The target is ferrous iron transport protein A from Actinomycetes.

Target sequence: MAAMTDTSHSDPAAPADRQATEHILGRSLNQTWPAGALPPGTRVTVVPDMNGNGGWQVEFPGTIDAMGAPEPNEHAQALTDELKYWVAFDEPQYDTAGEGPYRKAQIWGRYLKPAGES

Starting antibody Fv: VH: QVQLQESGPGLVKPSETLSLTCTVSGGSVRNKHWSWIRQPPGKGLEWIGYINFLGETHYNPSLKSRVTISVDTAKNQFSLNLNSVTAADTAVYYCARGLLLYEDDEIYLLQGDVWGQGTPVTVSS VL: DIVMTQSPLSLPVTPGEPASMSCRSSQSLVFSENRTELDWYLQKPGQSPQLLIYLASRRASGVSDRFSGSGSGTNFTLKISRVEAEDVGVYYCMQSLQTPHTFGPGTKVDIK

Backbone model:
Amino acid sequence: MAAMTDTSHSDPAAPADRQATEHILGRSLNQTWPAGALPPGTRVTVVPDMNGNGGWQVEFPGTIDAMGAPEPNEHAQALTDELKYWVAFDEPQYDTAGEGPYRKAQIWGRYLKPAGES
Amino acid sequence: QVQLQESGPGLVKPSETLSLTCTVSGGSVRNKHWSWIRQPPGKGLEWIGYINFLGETHYNPSLKSRVTISVDTAKNQFSLNLNSVTAADTAVYYCARGLLLYEDDEIYLLQGDVWGQGTPVTVSS
Amino acid sequence: DIVMTQSPLSLPVTPGEPASMSCRSSQSLVFSENRTELDWYLQKPGQSPQLLIYLASRRASGVSDRFSGSGSGTNFTLKISRVEAEDVGVYYCMQSLQTPHTFGPGTKVDIK
């Protein structure tokens, strides 16, 4: 589990997680942060898709992860200029098929709400 | 529990395209690593390629100009197309799942945790 | 390409006794500390392969504790502590450190 509440922008697990994730993906992860994107260390809530089409059934907290910069979402259903963010989850999560656990994932920007609201 | 089933024609003529589909039941095709592997008669296993959990493809260089792997989320399936087949492409074709797991503070890929039953394909005139 | 070799190619076994087989890679399969990208699969007669061991030494879910994997670097061993009739088949090692992923030629385990 990554250091999910660390606000230093230096997650001790992030270099190892990046290395493992690049291996699994078969490519390097871009480290150039787009202007206007949520910066690494930003606290967010991952929200489920209202139509049940996302992989998660409930909201859960996480942090924008530094292992890779957000990438353009090129899916046919993406919102205009939508980014996909790497998010480190506060707790491991299981998908709607009961598979997992997952402690990080790439999350579409529409499903992220910056935390800090009461 | 997740099950995989390959389907497609058992006989393909030389120079044509082999098209196979792997149907996923008891789970979702989304956010998984999906591989195709083949086994020529009486021989060992050969990795064809995979599509990773972000939808990006990686192919065996010996095949990459001829191979396409894709995912159809609406049908809960993923597919293999192999162009310009020859007799050397005669084999049993398997689809297999890879699962991205968090364990012992590591991220890793559990490859081949579920396989299809395999579908024999013969390339012959 | 990483070349995988296995020995022996044929392994006659006696039920109730231990069995052991080897896998070698043409280069180190160590990805990082405590992660070695070597898997073992069993293909029983007439069946598709099934995962036995991942990351060189970890048993897949549902796999009997009679199976154990060991090794790091370029030399790997799969052991069966007590062979049973259902262990018959071909055992493949596979590396996933680099694409193309490559399998060994297999060790065929048969009852004597």
């Amino acid at each position: 589990m990554a250091a999910m509440t660390d606000t230093s922008h230096s997650d001790p697990a992030a270099p190892a997680d990046r290395q493992a994730t690049e291996h699994i993906l078969g490519r390097s992860l871009n480290q150039t942060w787009p202007a206007g994107a949520l910066p690494p260390g930003t606290r967010v809530t991952v929200v489920p898709d209202m139509n049940g089409n996302g992989g998660w059934q409930v909201e859960f907290p996480g942090t924008i992860d530094a292992m890779g910069a957000p990438e353009p979402n090129e899916h046919a259903q993406a919102l205009t200029d939508e980014l996909k963010y790497w998010v480190a989850f506060d707790e491991p999560q299981y998908d709607t098929a009961g598979e997992g656990p997952y402690r990080k994932a790439q999350i579409w920007g529409r499903y992220l709400k910056p935390a800090g609201e009461s | 529990q997740v099950q995989l089933q390959e389907s497609g024609p058992g006989l393909v003529k030389p120079s044509e395209t082999l098209s196979l589909t792997c149907t996923v039941s008891g789970g979702s095709v989304r956010n998984k690593h999906w591989s195709w592997i083949r086994q020529p008669p009486g021989k060992g296993l050969e990795w064809i390629g995979y599509i990773n959990f972000l939808g990006e493809t990686h192919y065996n260089p010996s095949l990459k100009s001829r191979v396409t792997i894709s995912v159809d989320t609406a049908k809960n399936q993923f597919s293999l197309n192999l162009n310009s087949v020859t007799a050397a492409d005669t084999a049993v074709y398997y689809c297999a799942r890879g699962l991205l797991l968090y364990e012992d503070d590591e991220i890793y890929l559990l490859q081949g945790d579920v396989w299809g039953q395999g579908t024999p394909v013969t390339v012959s005139s | 390409d990483i070349v995988m070799t296995q020995s022996p190619l044929s392994l006659p076994v006696t039920p109730g006794e231990p069995a052991s087989m080897s896998c070698r890679s043409s280069q180190s399969l160590v990805f990082s500390e405590n992660r070695t990208e070597l898997d073992w699969y069993l293909q029983k007669p007439g069946q598709s392969p099934q995962l036995l061991i991942y990351l060189a030494s970890r048993r897949a879910s549902g796999v009997s504790d009679r199976f154990s994997g060991s090794g790091s670097g370029t030399n790997f061993t799969l052991k069966i502590s007590r062979v049973e009739a259902e262990d018959v088949g071909v055992y493949y090692c596979m590396q996933s450190l680099q694409t193309p992923h490559t399998f060994g030629p297999g060790t065929k385990v048969d009852i004597k």

All structures here, and all calls on whether a change helps, harms or preserves binding, are computed rather than measured.

Predicted binding deteriorates after H:Leu54Lys (H: and L: mark the sequentially numbered heavy and light chains; target residues have no prefix). In CDR-H2, the leucine rests against Leu25, Trp86 and Gln106. Lysine keeps Leu25 and forms a salt bridge with Glu71, but leaves Trp86 and Gln106 and brings positive charge near Arg27. The site seems to prefer a nonpolar side chain.

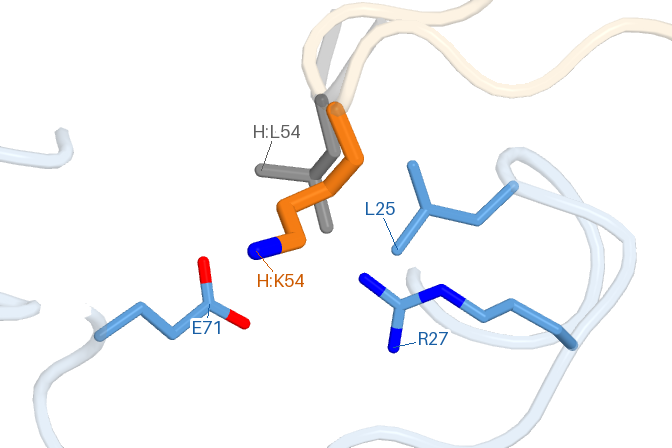
H:Leu54Lys near Leu25, Arg27 and Glu71, with the old binder laid onto the new pose (old side chain gray, new orange, target blue). Only one of the repeated predictions is pictured each time, with dashes for its possible hydrogen bonds; some don't hold up in repeat predictions, and the text doesn't count them.

With H:Tyr50Phe, H:Glu56Leu and H:Tyr108Ser in place, the modelled target is engaged about as well as by the parent, still the starting design. Both tyrosines only graze the target. In CDR-H2, H:Leu56 still lies against Arg27, giving up the salt bridge but also removing a negative charge near Glu71. These effects may offset each other.

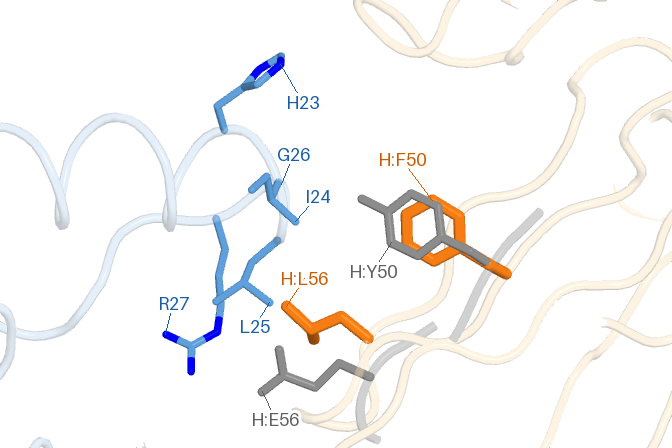
H:Glu56Leu and H:Tyr50Phe beside target residues His23 to Arg27.

The mutant with H:Leu99Arg, H:Leu109Pro and L:Phe31Leu is predicted to perform on par with the parent. In CDR-H3, position 99 loses its contact with Glu99, while H:Pro109 touches His23 as well as Ile24. In CDR-L1, the smaller L:Leu31 keeps His23 but no longer reaches Gln19 or Ala20. New contacts from H:His33 to Ile24 and from H:Leu100 to Thr21 may compensate.

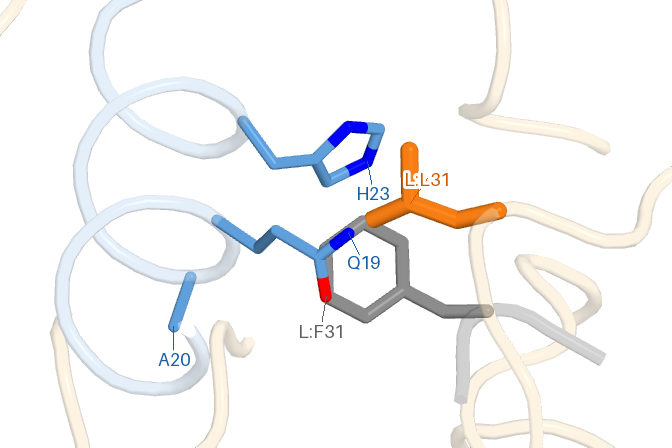
L:Phe31Leu with Gln19, Ala20 and His23.

Following H:Arg30Ile and L:Glu37Phe, the antibody is expected to bind more strongly, and this mutant becomes the parent. In CDR-H1, isoleucine loses the arginine's hydrogen bond to the Asn53 backbone and finds no steady partner. In CDR-L1, phenylalanine gives up the glutamate's hydrogen bond to His23 but stays packed against it. The pose shifts: the backbones of H:Ser28 and L:Leu97 now bond to Glu99 and His23 respectively, and H:Ile107 meets Ile24. The salt bridges from H:Lys32 to Asp95 and from H:Arg97 to Glu99 disappear.

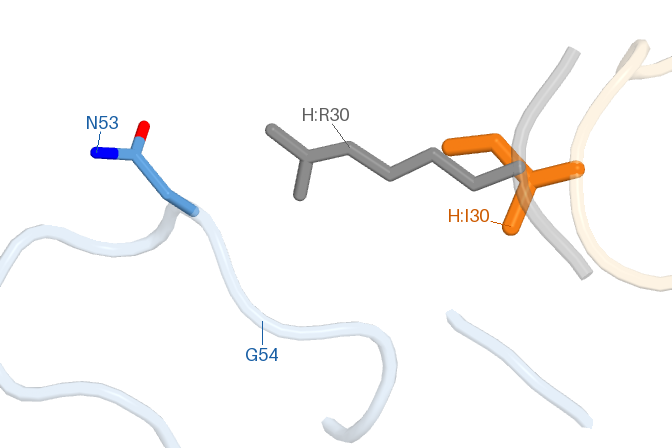
H:Arg30Ile with Asn53 and Gly54.

The computed verdict on the reversion H:Ile30Arg is a probable gain in affinity, and it is carried forward. Arginine restores the hydrogen bond to the Asn53 backbone, which isoleucine cannot offer. The new parent differs from the start only by L:Glu37Phe, so that change accounts for the earlier gain. An aromatic ring apparently suits the His23 site better than a carboxylate.

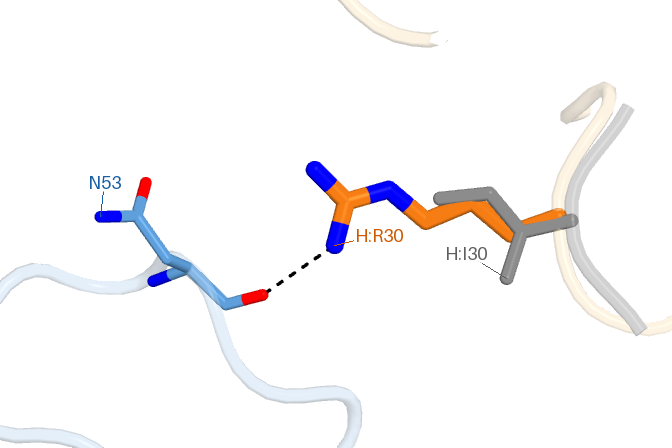
H:Ile30Arg with Asn53.

Predicted binding deteriorates sharply after H:Ser28Ala, H:Tyr50Lys and L:Phe31Ile. H:Ala28 keeps the backbone bond to Glu99. L:Ile31 holds His23 but loses Gln19 and Ala20, and H:Glu106 also leaves Ala20. Leucine at L:31 lost the same contacts in a mutant that held level, so that loss alone is a doubtful explanation. Placing the charged H:Lys50 near nonpolar Ile24 may contribute.

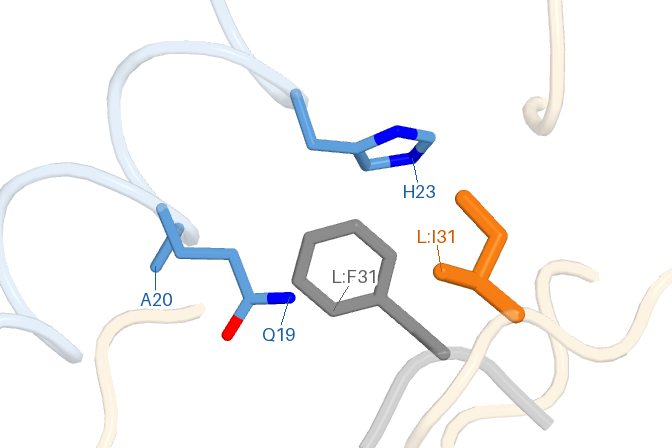
L:Phe31Ile with Gln19, Ala20 and His23.

With H:Tyr102Trp and L:Ser96Asn in place, the target is engaged far worse than by the parent, according to the prediction. Locally little differs: the CDR-H3 tryptophan still lies against Arg103, and the CDR-L3 backbone still bonds to His23. Elsewhere, H:Ser28, H:Arg30 and H:Glu106 lose Glu99, Asn53 and Ala20 respectively. The larger side chains may disturb how the antibody sits, though neither can be singled out.

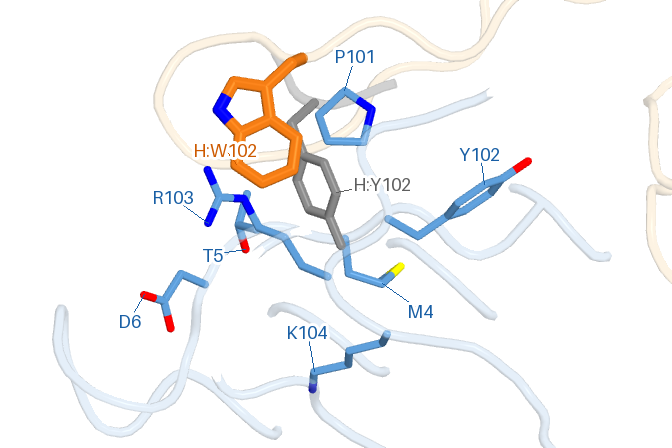
H:Tyr102Trp with Met4 to Asp6 and Pro101 to Lys104 of the target.

The mutant with H:Ser28Thr, H:His33Asn and H:Tyr108Phe is predicted to outperform the parent and takes its place. In CDR-H1, threonine keeps the backbone bond to Glu99 and adds side-chain hydrogen bonding and packing. H:Asn33 bonds to the backbone of Ile24, a residue the histidine only brushed. Position 108 stays marginal, and H:Arg30 loses its bond to Asn53. The new polar contacts plausibly explain the gain, but no mutant separates the changes.

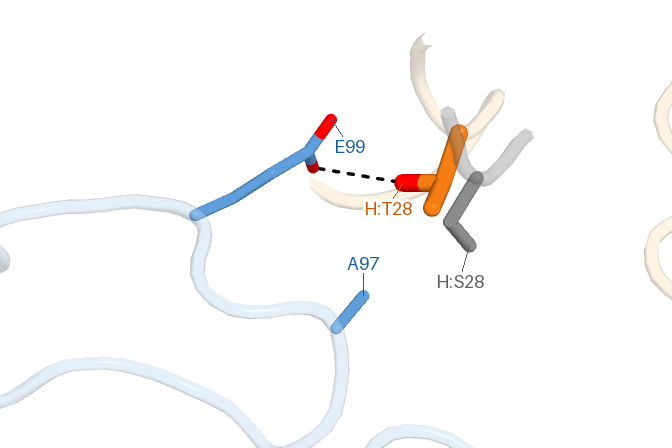
H:Ser28Thr with Ala97 and Glu99.

Following H:His58Tyr and H:Tyr102Arg, the antibody is expected to bind much more weakly. In CDR-H2, H:Tyr58 preserves the bond to the Leu25 backbone and the contact with Gly26, and adds packing on Leu25. H:Arg102 sets a positive charge against Arg103, where a neutral ring lay before, making repulsion the likelier cause. H:Thr28 also loses its side-chain bond to Glu99.

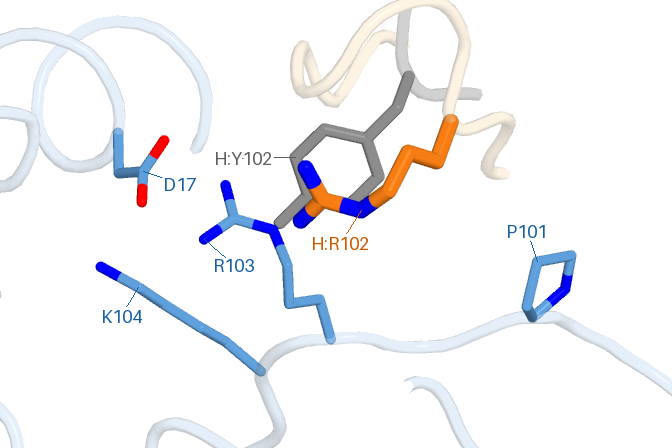
H:Tyr102Arg with Asp17, Pro101, Arg103 and Lys104.

For H:Ile107Ser, the calculation points to a large loss in affinity. This CDR-H3 isoleucine packs against Ile24 on the target's helix, whereas the small, polar serine hardly reaches Ile24 or Ala20. The side-chain bond from H:Thr28 to Glu99 goes too. As a lone change, it suggests that nonpolar bulk against Ile24 matters a great deal.

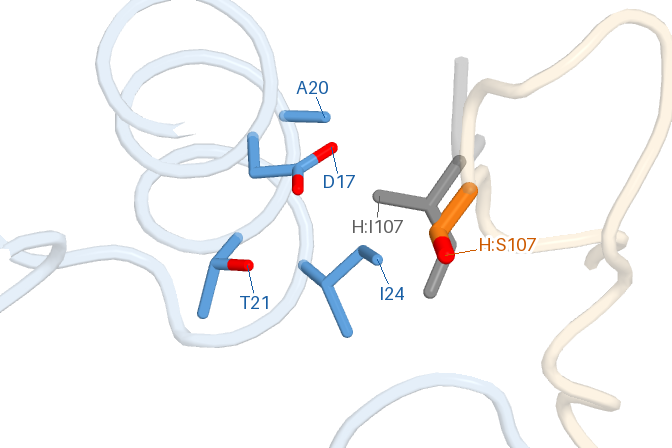
H:Ile107Ser with Asp17, Ala20, Thr21 and Ile24.

Predicted binding falls steeply after H:Tyr50Ser, H:Asp105Leu and L:Phe31Lys. The mutant cannot be placed reliably on the target, so its contacts are unknown. In the parent, H:Asp105 of CDR-H3 forms a salt bridge with Arg103, which leucine cannot do, and L:Phe31 covers Gln19, Ala20 and His23, a patch that may suit lysine poorly. Serine also removes the ring beside His23 to Gly26. Any of these could contribute.

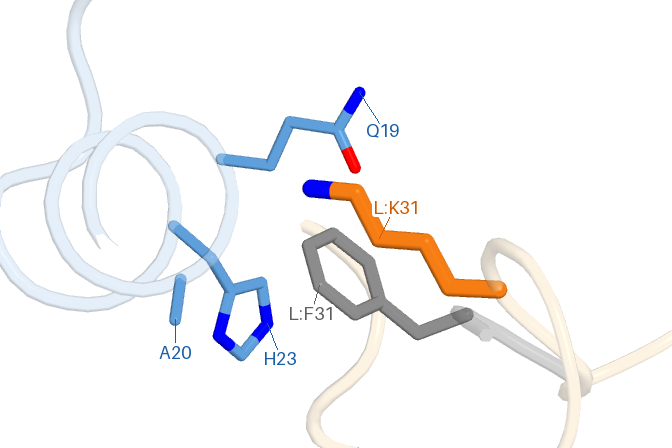
L:Phe31Lys with Gln19, Ala20 and His23, the mutant laid onto the parent's pose.

With H:Thr28His, H:Glu56Trp and H:His58Trp in place, modelled engagement is far worse than the parent's. H:His28 leaves Glu99 for Thr96 and Ala97. The tryptophans pack against Leu25 and Arg27, but the salt bridge to Arg27 is gone. The pose shifts, and although H:Tyr50 gains a bond to the Ile24 backbone, H:Asn33 loses its own and H:Asn31 leaves Tyr102. The added bulk may push CDR-H1 out of place.

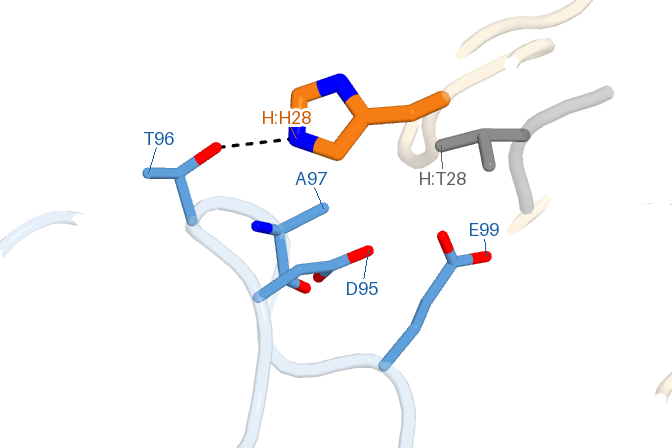
H:Thr28His with Asp95, Thr96, Ala97 and Glu99.

The H:Phe53Gln mutant is predicted to perform worse than the parent. The CDR-H2 phenylalanine sits against Ile24, Leu25 and Trp86, while glutamine only skims Ile24 and Leu25. H:Thr28 and H:Asn31 also lose contacts with Glu99 and Tyr102 respectively. A polar amide seems a poor substitute for a ring on this hydrophobic patch.

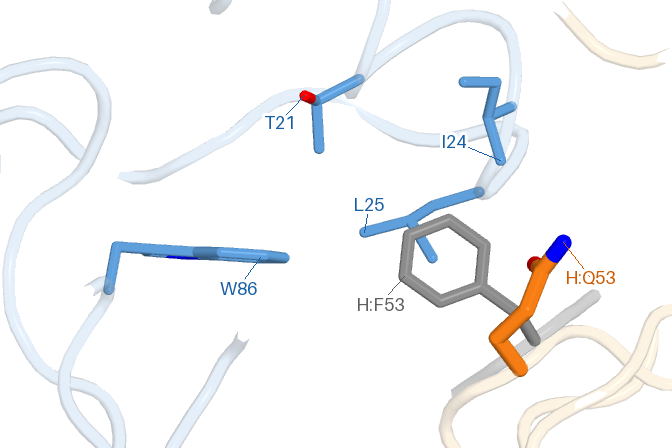
H:Phe53Gln with Thr21, Ile24, Leu25 and Trp86.

Following H:His58Arg, the antibody is expected to bind about as strongly as before, and the parent is retained. Histidine bonds to the Leu25 backbone and rests on Gly26. Arginine bonds to the Gly26 backbone instead, which may be enough to offset its nearness to Arg27.

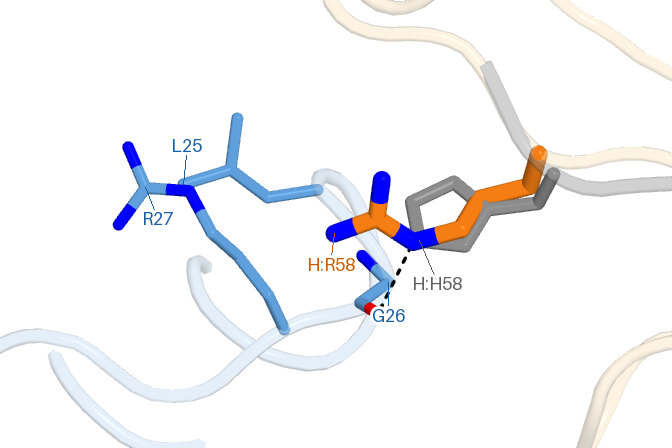
H:His58Arg with Leu25, Gly26 and Arg27.

The best design overall carries H:Ser28Thr, H:His33Asn, H:Tyr108Phe and L:Glu37Phe. It is predicted to bind far better than the start, with a confidently modelled interface.

Final sequence: VH: QVQLQESGPGLVKPSETLSLTCTVSGGTVRNKNWSWIRQPPGKGLEWIGYINFLGETHYNPSLKSRVTISVDTAKNQFSLNLNSVTAADTAVYYCARGLLLYEDDEIFLLQGDVWGQGTPVTVSS VL: DIVMTQSPLSLPVTPGEPASMSCRSSQSLVFSENRTFLDWYLQKPGQSPQLLIYLASRRASGVSDRFSGSGSGTNFTLKISRVEAEDVGVYYCMQSLQTPHTFGPGTKVDIK

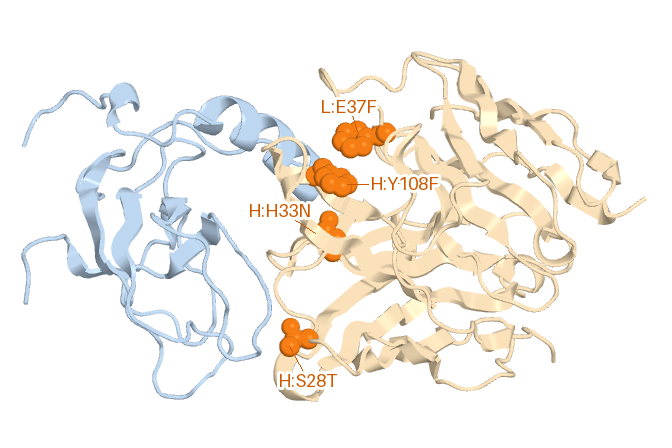
The final complex, with the target pale blue, the antibody pale orange and side chains that differ from the start as orange spheres.

The predictions favor nonpolar cover over His23, Ile24, Leu25 and Trp86. The clearest evidence is for L:Phe37 on His23, H:Ile107 on Ile24, and H:Phe53 and H:Leu54 on Leu25 and Trp86. H:Leu100, H:Leu109 and L:Phe31 extend that cover. Around it, they favor hydrogen bonds to the target's backbone from H:Asn33, H:Asn52 and H:58, where histidine or arginine serves. Glu99 is met by the small hydroxyl-bearing H:Thr28 and the positive H:Lys32, and Arg103 by the neutral ring of H:Tyr102 and the negative H:Asp105. Arginine is preferred to isoleucine at H:30, although its bond to Asn53 is absent from the final model.

They disfavor polar or charged replacements at H:53, H:54 and H:107, even one that gains a salt bridge. With less certainty, since these changes came in groups, they also argue against positive charge beside Arg103, tryptophan at H:102, and crowding H:28, H:56 and H:58 with larger rings.